The target was a flavodoxin-like domain-containing protein from unclassified Chloroflexota.

Target sequence: MSMSNKILVTYASRTGATAGVAEAIAKTLAENGAEVDVYPMQEVFNLTPYHAVIAGSAVQNRQWLPEAMQFIRTHQTELNRKPFAMFLCA

Starting antibody Fv, with its heavy (H:) and light (L:) chains each numbered sequentially: VH: QVQLVESGGGLVKPGGSLRLSCAASGFTLSDDRMNWVRQAPGKGLEWVGRILAKDQGSTTDHAAPVKGRFAISRDDSENTLYLQMNSLKTEDTAVYYCTTDPGLYISIKKRKPDVWGQGTMVTVSS VL: DIQMTQSPSSLSASVGDRVTITCRAGQSLILGFNWYQQKPGKAPKLLIYAADYLQSGVPSRFSGSGSGTDFTLTISSLQREDFATYYCQQSRSPWSFGGGTKVEIK

Structure prediction before any mutation:
């Protein structure tokens, strides 16, 4: 099996603040030699291309955004098999 | 040699239809996000729509002025992108470009080329 | 949609001048900010990606800078071949372009 060394940084954002954090993380990773994609969660179809996932969400009414909760639900099995980290923006 | 070639432009009356083609060579279209951009004579660049890569579900999105009238599709076996334009209006008169997506990444080793076609002119007039 | 406000809409300058074009984005951008050059009758050409990275084959007199919502394209010593229209663009969400800056050589 050919494993990609590609990292996905994905986000759910309303005002762009969480998107900005995701891009800053991706920029740091890329500058240290990683192959990185940055996409909003709605544009992520499957996780097959990615070795690791970093997922972030804005917080609204003390909850993750609905699309972030849906992303976790949809991809639960693959996320359990890969290095996975989360971040939150208040 | 990486190349995009648009075709299918021409003169059409308001309410008519045209289908634009964008033939790619030197790379696989379905591996990338692809965009249509238009430019009315003497005006700036205007995004028309996009299709996501195959591994992102090939979903499409369109700018508000063309939503419901234009449809983007891709034929993977022909390595060709299409823009179906229906219910054309005079304000749709423009040069139409297909282009790759610069993306949000800075890796030199994986930097995709900036590829634009030379454009195809669509004129909508009585 | 992320609005892109570009200024000036046009400028005139002499060969050798330092030229500065600005663009304000409706949201803070880090990676998804680009500059394009377009000469009459030609397709746009990418100059700068990710705010300040020079695309391969672009002369070093072009540079980009910016943080947050304010971005600048600088041409350090304007050449005759730099007569063109310049566009800022965001590529984070469905794309949008600035209104363009036409650079005319005196």
């Amino acid at each position: 099996m050919s494993m990609s060394n590609k990292i996905l940084v994905t986000y759910a954002s309303r005002t762009g603040a969480t998107a900005g954090v995701a891009e800053a993380i991706a920029k740091t990773l890329a500058e240290n030699g990683a192959e990185v994609d940055v996409y909003p969660m709605q544009e992520v179809f499957n996780l097959t291309p990615y070795h690791a996932v970093i997922a972030g969400s804005a917080v609204q009414n003390r909850q993750w955004l609905p699309e972030a909760m849906q992303f976790i639900r949809t991809h639960q099995t693959e996320l359990n098999r890969k290095p996975f980290a989360m971040f939150l923006c208040a | 040699q990486v190349q995009l070639v648009e075709s299918g432009g021409g003169l059409v009356k308001p309410g008519g239809s045209l289908r634009l083609s964008c033939a790619a060579s030197g790379f696989t279209l379905s591996d990338d996000r692809m965009n249509w951009v238009r430019q009315a004579p003497g005006k700036g660049l205007e995004w028309v729509g996009r299709i996501l890569a195959k591994d992102q579900g090939s979903t499409t999105d369109h700018a508000a002025p063309v939503k419901g009238r234009f449809a983007i599709s891709r034929d993977d076996s022909e390595n060709t992108l299409y823009l179906q334009m229906n219910s054309l209006k005079t304000e749709d008169t423009a040069v139409y470009y297909c282009t790759t997506d610069p993306g949000l990444y800075i890796s030199i080793k994986k930097r995709k080329p900036d590829v634009w076609g030379q454009g195809t002119m669509v004129t909508v007039s009585s | 949609d992320i609005q892109m406000t570009q200024s000036p809409s046009s400028l005139s300058a002499s060969v050798g001048d330092r030229v500065t074009i600005t663009c304000r984005a409706g949201q803070s951008l880090i990676l998804g900010f680009n500059w394009y050059q377009q000469k009459p009758g030609k397709a746009p050409k990418l100059l700068i990606y990710a705010a300040d990275y020079l695309q391969s084959g672009v002369p070093s007199r072009f540079s980009g800078s910016g943080s947050g919502t304010d971005f600048t394209l600088t041409i350090s010593s304007l050449q005759r071949e730099d007569f063109a229209t310049y566009y800022c663009q965001q590529s984070r969400s469905p794309w949008s372009f600035g209104g363009g800056t036409k650079v005319e050589i005196k």

Every structure and binding outcome here was predicted from a modeled interface, and none was measured.

The first candidate, H:R50I + L:I30R + L:L31W, underperformed the starting design in silico by a wide margin. Originally, H:Arg50 formed a salt bridge with the target's Glu43 (target residues carry no prefix). L:Ile30 and L:Leu31 made backbone hydrogen bonds to Glu23 and packed along its helix. The mutant had no reliable pose, so its contacts could not be read. Losing a charge pair and crowding the helix with larger side chains were both plausible causes. The starting design remained the parent.

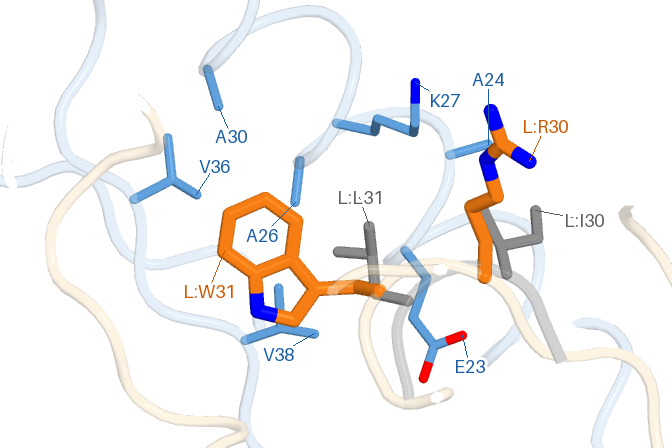
L:L31W and L:I30R near target Glu23, Ala24 and Lys27, with old side chains in gray, new ones in orange and target residues in blue. Only one of the repeated predictions is pictured each time, with dashes for its possible hydrogen bonds; the text counts only contacts that most of the models share.

The combination H:I106T + L:G32R outperformed the parent in silico. H:Ile106 had packed against Ala30, whereas the threonine only grazed Glu35. L:Gly32 had scarcely reached Glu23, but the long arginine side chain donated a hydrogen bond to the backbone of Val38. L:Ile30 also gained packing on Gly20 and Glu23, while H:Lys110 lost its packing on Glu35. The new hydrogen bond offered a likely explanation, although the two mutations were not tested separately. Both were carried forward.

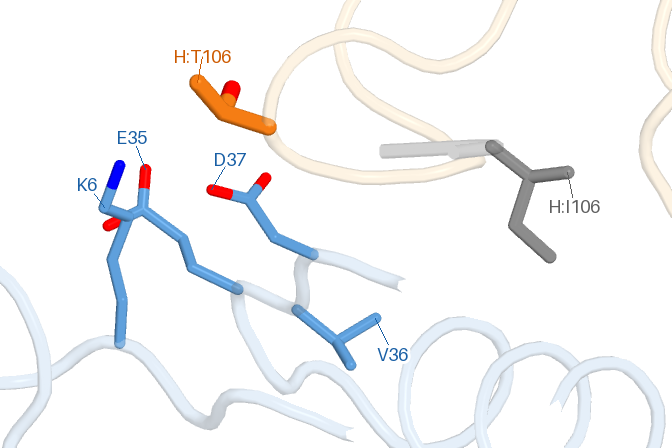
H:I106T near target Glu35 and Val36, with the old binder laid onto the new pose.

With H:D55T + H:S107L + L:S28D, the design greatly underperformed its new parent in silico. H:Ser107 had packed against Glu35, while H:Asp55 lay at the fringe of Phe45, Asn46 and Pro49, and L:Ser28 brushed Gly16. The candidate could not be placed on the target with confidence. Leucine may have been too bulky for the serine's place, but no single mutation could be blamed.

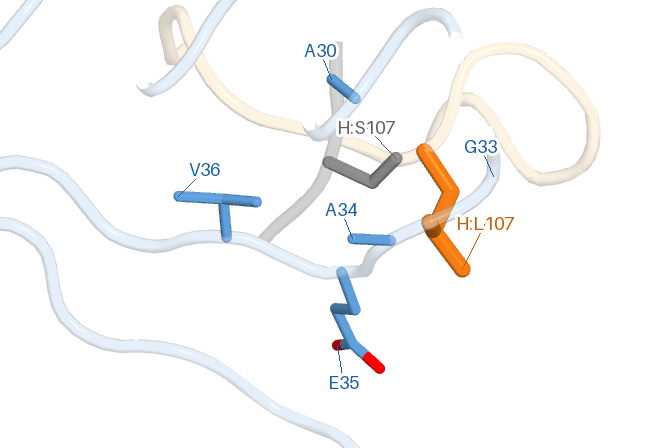
H:S107L beside target Ala34, Glu35 and Val36.

H:Y105F + L:L29P + L:R32E underperformed badly in silico. H:Phe105 found packing on Ala26, Lys27 and Ala30, where the tyrosine had only skimmed Asp37, and L:Pro29 stayed as marginal to Glu23 as the leucine had been. L:Glu32, however, gave up the hydrogen bond to Val38 and put a negative charge near Glu23. The backbone bond from L:Ile30 to Glu23 and the H:Arg50 salt bridge also disappeared. Charge repulsion, perhaps compounded by proline's constraint on the loop, seemed to outweigh the added packing.

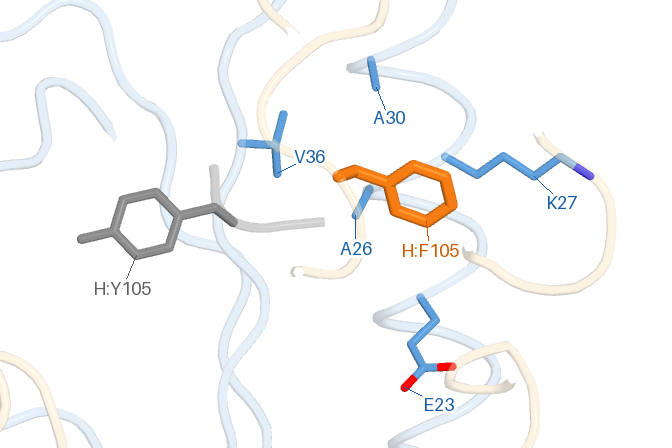
H:Y105F near target Ala26, Lys27 and Ala30, with the old binder superposed on the new pose.

The single mutation H:G57L outperformed the parent in silico. Glycine at this CDR-H2 position had hardly touched Phe45, whereas leucine packed against it. The rest of the loop engaged more closely too: H:Leu52 gained packing on Phe45, and H:Asp55 made a backbone hydrogen bond to Asn46 and packed against Pro49. Here the gain belonged to one substitution, which probably worked by covering an aromatic residue with a nonpolar side chain and settling its neighbors. This candidate became the parent.

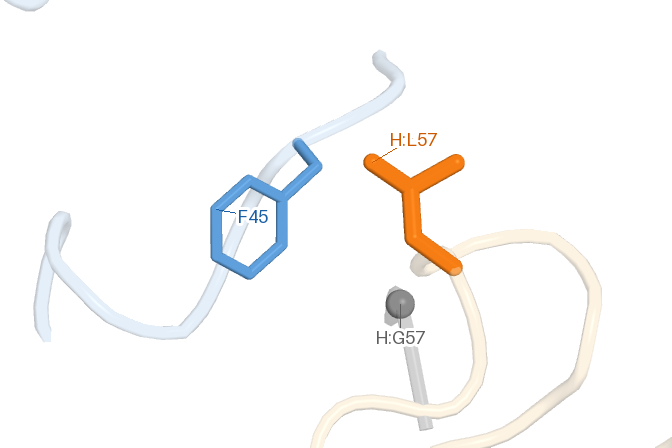
H:G57L next to target Phe45.

Next came H:R33Y + H:R50Q + H:L52F, which underperformed in silico. Both arginines had formed salt bridges with Glu43. H:Tyr33 retained only the packing on Tyr39, H:Gln50 made no lasting contact, and a hydrogen bond from L:Ser93 to Glu43 was lost as well. Since H:Phe52 packed against Glu43 and Phe45 just as leucine had, the likelier cost lay in depriving the carboxylate of its positive partners.

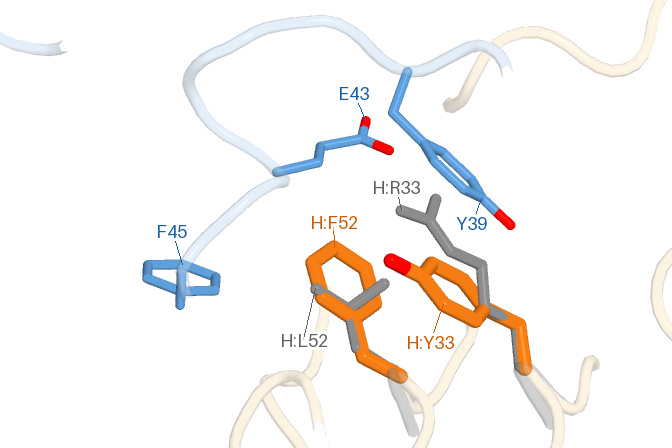
H:R33Y and H:L52F with target Tyr39, Glu43 and Phe45.

The candidate carrying H:R33T + H:L104F underperformed the parent in silico. The short threonine kept neither the arginine's salt bridge to Glu43 nor its packing on Tyr39, and H:Leu52 slipped off Phe45. In CDR-H3, phenylalanine remained at the edge of Val36 and Asp37, much like the leucine before it. The larger ring apparently supplied nothing to offset the loss of H:Arg33.

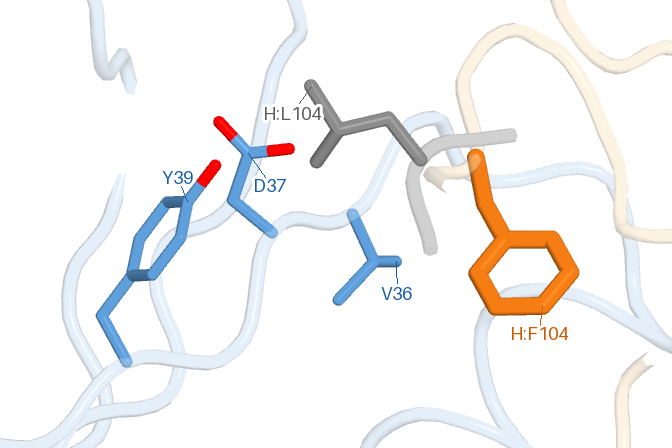
H:L104F alongside target Val36, Asp37 and Tyr39.

Introducing H:D55L + H:Q56T + H:Y105K made the design underperform sharply in silico. H:Gln56 had hydrogen-bonded to the backbone of Phe45 and Asn46, which the shorter threonine scarcely reached. H:Leu55 kept the backbone bond to Asn46 but no longer packed against Pro49. H:Lys105 lost the tyrosine's faint contact with Glu35 and Val36, and a backbone bond from L:Ala50 to Lys27 vanished. Glutamine's reach may have mattered most, though its contribution was not isolated.

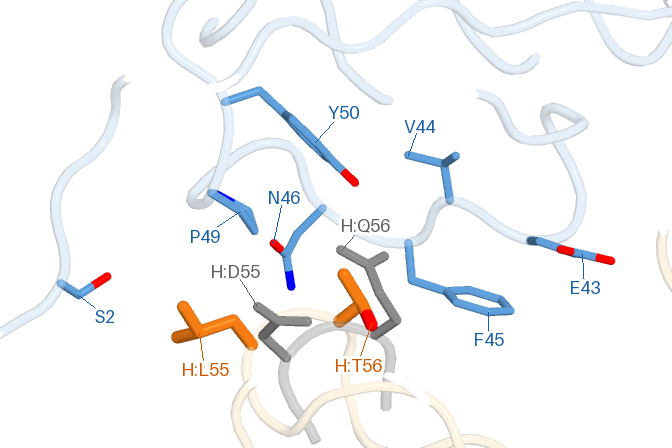
H:Q56T and H:D55L near target Phe45, Asn46 and Pro49.

In silico, H:L52N + H:Y105D + L:Y53Q underperformed the parent. H:Asn52 exchanged leucine's packing on Glu43 and Phe45 for a hydrogen bond to the Glu43 backbone, while H:Asp105 lost even the tyrosine's light contact. L:Tyr53 had rested against Lys27 and Glu31 and hydrogen-bonded to the latter, but glutamine did neither. Nearby, L:Ala50 and L:Asp52 lost their polar links to Lys27. The new hydrogen bond seemed poor compensation for losses on two separate patches.

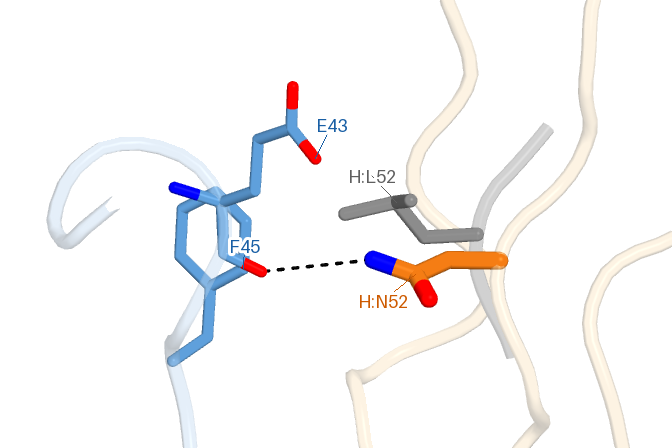
H:L52N beside target Glu43 and Phe45.

Tested alone, L:I30R underperformed heavily in silico. Isoleucine had packed against Gly20, Glu23 and Ala24, a stretch of helix where small residues allow a close approach. Arginine preserved the backbone bond to Glu23 and some packing, but left Gly20 and brought its positive charge near Lys27. Across the interface, H:Leu52 and H:Asp55 lost contacts with Phe45, Asn46 and Pro49. This suggested that a long cation here disturbed the whole pose, and it may also have contributed to the first candidate's result.

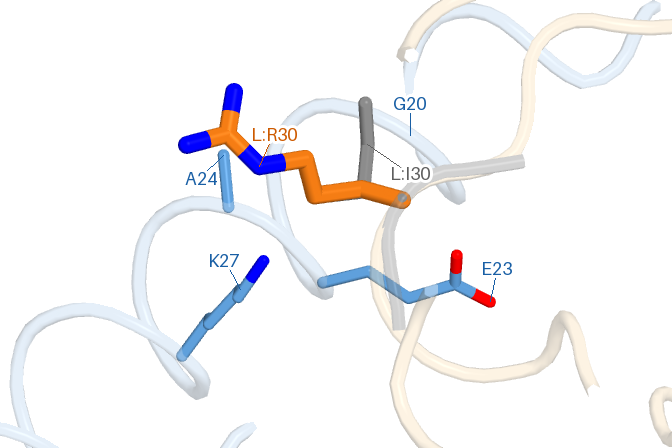
L:I30R against target Gly20, Glu23, Ala24 and Lys27.

H:P113L + L:L29F + L:I30V yielded a candidate that outperformed the parent in silico. L:Val30 kept the isoleucine's contacts and added packing on Lys27. Its neighbors also gained packing, L:Leu31 on Ala26 and L:Arg32 on Tyr39, although L:Ala50 and L:Asp52 lost their bonds to Lys27 and L:Ser93 its bond to Glu43. Like the residues they replaced, L:Phe29 only brushed Glu23 and H:Leu113 had no stable target contact. The smaller valine may have let CDR-L1 sit more snugly, but indirect effects of the other two mutations could not be excluded. All three entered the parent.

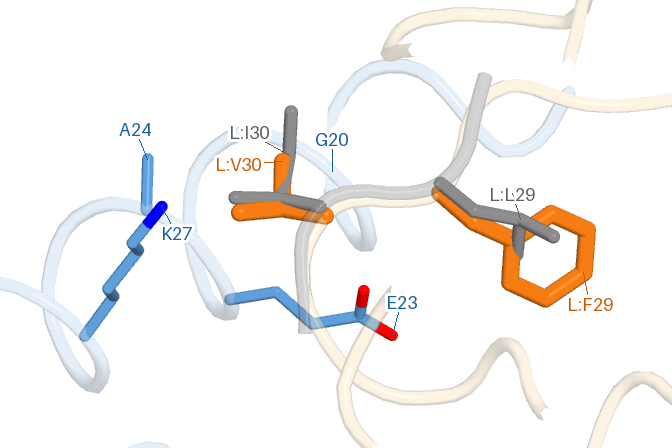
L:I30V and L:L29F with target Gly20, Glu23, Ala24 and Lys27.

Against this parent, H:R33M + L:Q27L underperformed in silico. Methionine preserved the arginine's packing on Tyr39 but could not form its salt bridge with Glu43. L:Gln27 had packed against Thr15 and Gly16, which leucine only grazed. Packing of H:Asp55 on Pro49 and of L:Arg32 on Tyr39 also lapsed. Together with the earlier tyrosine and threonine variants, this pointed to a role for the charge of H:Arg33, although each replacement had come with other mutations.

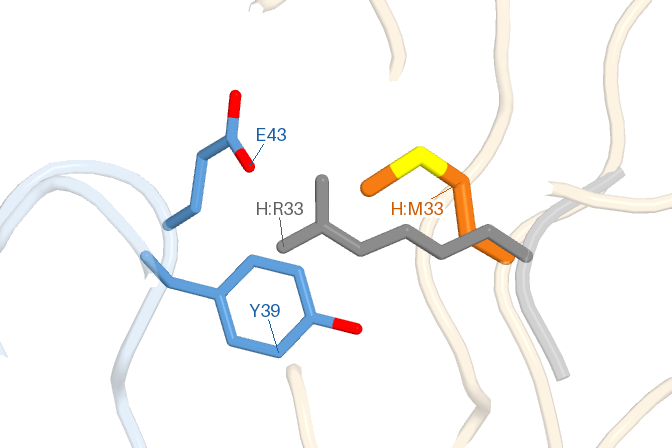
H:R33M near target Tyr39 and Glu43.

The set L:F29L + L:V30I + L:R32S underperformed the parent in silico. The first two mutations restored the starting residues with no evident change in their own contacts. L:Ser32 kept the backbone bond to Glu23 and added another hydrogen bond to it, but lost the arginine's packing on Glu23 and Tyr39 and its bond to Val38. Serine was probably too short to span helix and strand, though the reversions may have shared the cost.

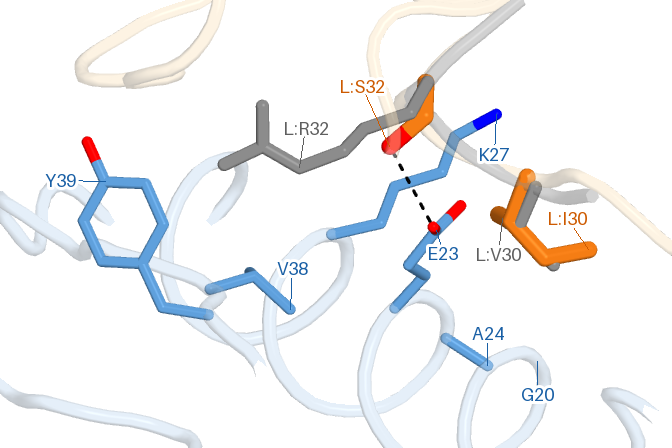
L:V30I and L:R32S with target Glu23, Lys27, Val38 and Tyr39.

When H:R50Y + L:S93G was tried, the candidate underperformed in silico. Tyrosine reduced the H:Arg50 salt bridge to a glancing contact with Glu43, and glycine removed the serine's slight touch on the same residue. H:Gln56 gained a bond to the Glu43 backbone and H:Leu104 packed against Tyr39, but H:Arg33 lost its packing on Tyr39, and CDR-H2 loosened around Phe45 and Asn46. A neutral ring appeared to be an inadequate partner for the glutamate.

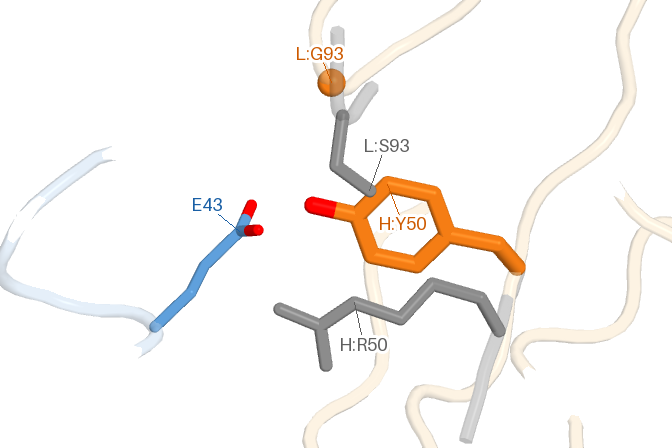
H:R50Y and L:S93G around target Glu43.

The pair H:Q56K + L:F29W underperformed by a large margin in silico. H:Lys56 packed against Tyr39 in place of the glutamine's hydrogen bonds to the backbone of Phe45 and Asn46, and H:Leu52 and H:Asp55 lost contacts with that same loop. The light chain made gains: L:Trp29 packed on Gly20 where phenylalanine had only skirted Glu23, L:Arg32 formed a salt bridge with Glu23, and the polar links to Lys27 returned. As with the threonine variant, the result suggested that H:Gln56 was an anchor that was hard to replace.

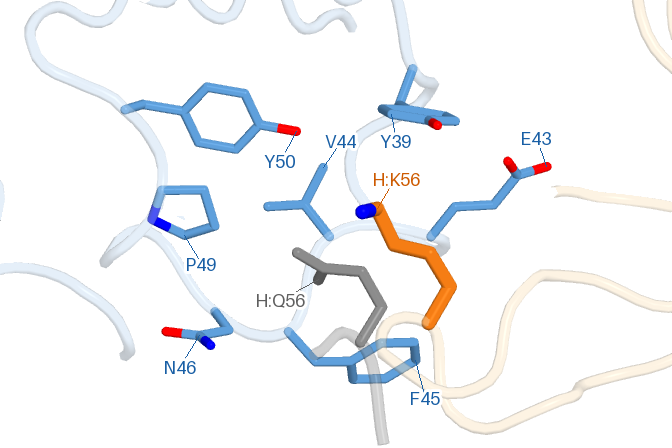
H:Q56K among target Tyr39, Phe45 and Asn46.

A candidate with H:L52R + L:S93G underperformed the parent in silico. H:Arg52 formed a new salt bridge with Glu43, but the existing one from H:Arg50 disappeared, as did leucine's packing on Phe45. H:Asp55 came away from Asn46 and Pro49, while H:Gln56 picked up contacts with Tyr39 and Glu43. L:Gly93 again lost touch with Glu43. The extra arginine seemed merely to displace another at the price of hydrophobic contact, although the glycine could also have contributed.

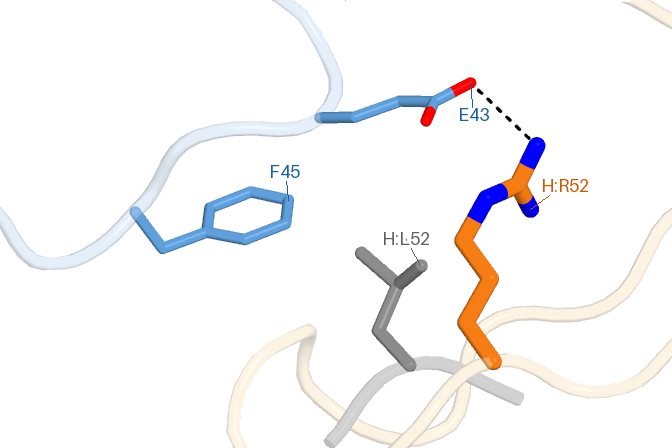
H:L52R facing target Glu43 and Phe45.

H:R50W + H:L57F + L:R92L strongly underperformed in silico. H:Trp50 made no persistent contact in place of the salt bridge to Glu43. L:Arg92 had packed against Ala19 and paired with Glu23, whereas leucine only brushed Tyr11 and Pro40. H:Phe57 still covered Phe45 and also reached Asn46, but CDR-L1 lost contacts with Glu23 and Ala24. Removing a positive partner from each of two glutamates was the most plausible cause, and the parent was retained.

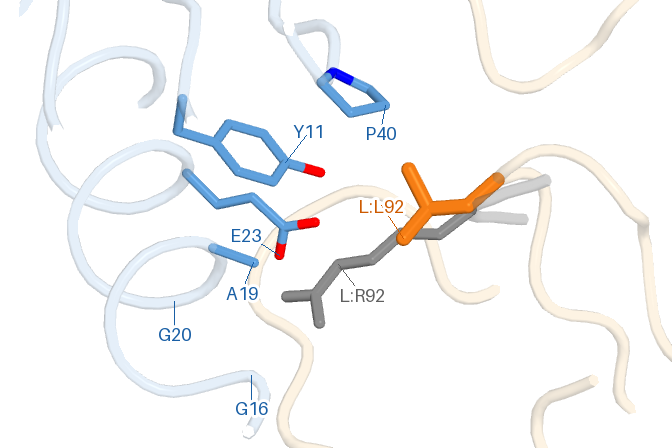
L:R92L near target Tyr11, Ala19, Glu23 and Pro40.

The best design overall therefore carried H:G57L + H:I106T + H:P113L + L:L29F + L:I30V + L:G32R. It far outperformed the starting design in silico, and its interface was predicted with confidence.

Final sequence: VH: QVQLVESGGGLVKPGGSLRLSCAASGFTLSDDRMNWVRQAPGKGLEWVGRILAKDQLSTTDHAAPVKGRFAISRDDSENTLYLQMNSLKTEDTAVYYCTTDPGLYTSIKKRKLDVWGQGTMVTVSS VL: DIQMTQSPSSLSASVGDRVTITCRAGQSFVLRFNWYQQKPGKAPKLLIYAADYLQSGVPSRFSGSGSGTDFTLTISSLQREDFATYYCQQSRSPWSFGGGTKVEIK

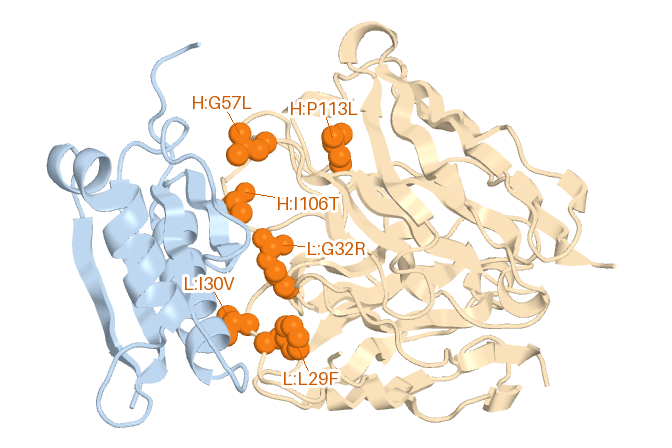
The whole final complex, with the target in pale blue, the binder in pale orange and side chains that differ from the start as orange spheres.

Against this target, the predictions favored positive partners for two glutamates: H:Arg33 and H:Arg50 for Glu43, and L:Arg92 for Glu23. Around Phe45 they favored nonpolar packing from H:Leu52 and H:Leu57, with H:Gln56 long and polar enough to bond to the target's backbone and H:Asp55 lying against Asn46 and Pro49. Along the helix, the preferred arrangement placed compact aliphatic residues, L:Val30 and L:Leu31, close enough for backbone bonds to Glu23, while L:Arg32 reached across to Val38 and Tyr39 and L:Tyr53 bonded to Glu31. CDR-H3 added packing on Ala30, Glu31 and Glu35, and a backbone pairing between H:Thr106 and Val36.

The predictions disfavored candidates that removed the salt-bridging arginines, replaced H:Gln56, put a polar residue in place of H:Leu52, or brought like charges together, as L:Arg30 did with Lys27 and L:Glu32 with Glu23. Only the benefit of H:Leu57 and the cost of L:Arg30 were isolated by single mutations, so the other preferences remained inferences. Across those combinations, new contacts elsewhere did not make up for a lost arginine bridge to Glu43 or a lost hold on the backbone of Val38, Phe45 or Asn46.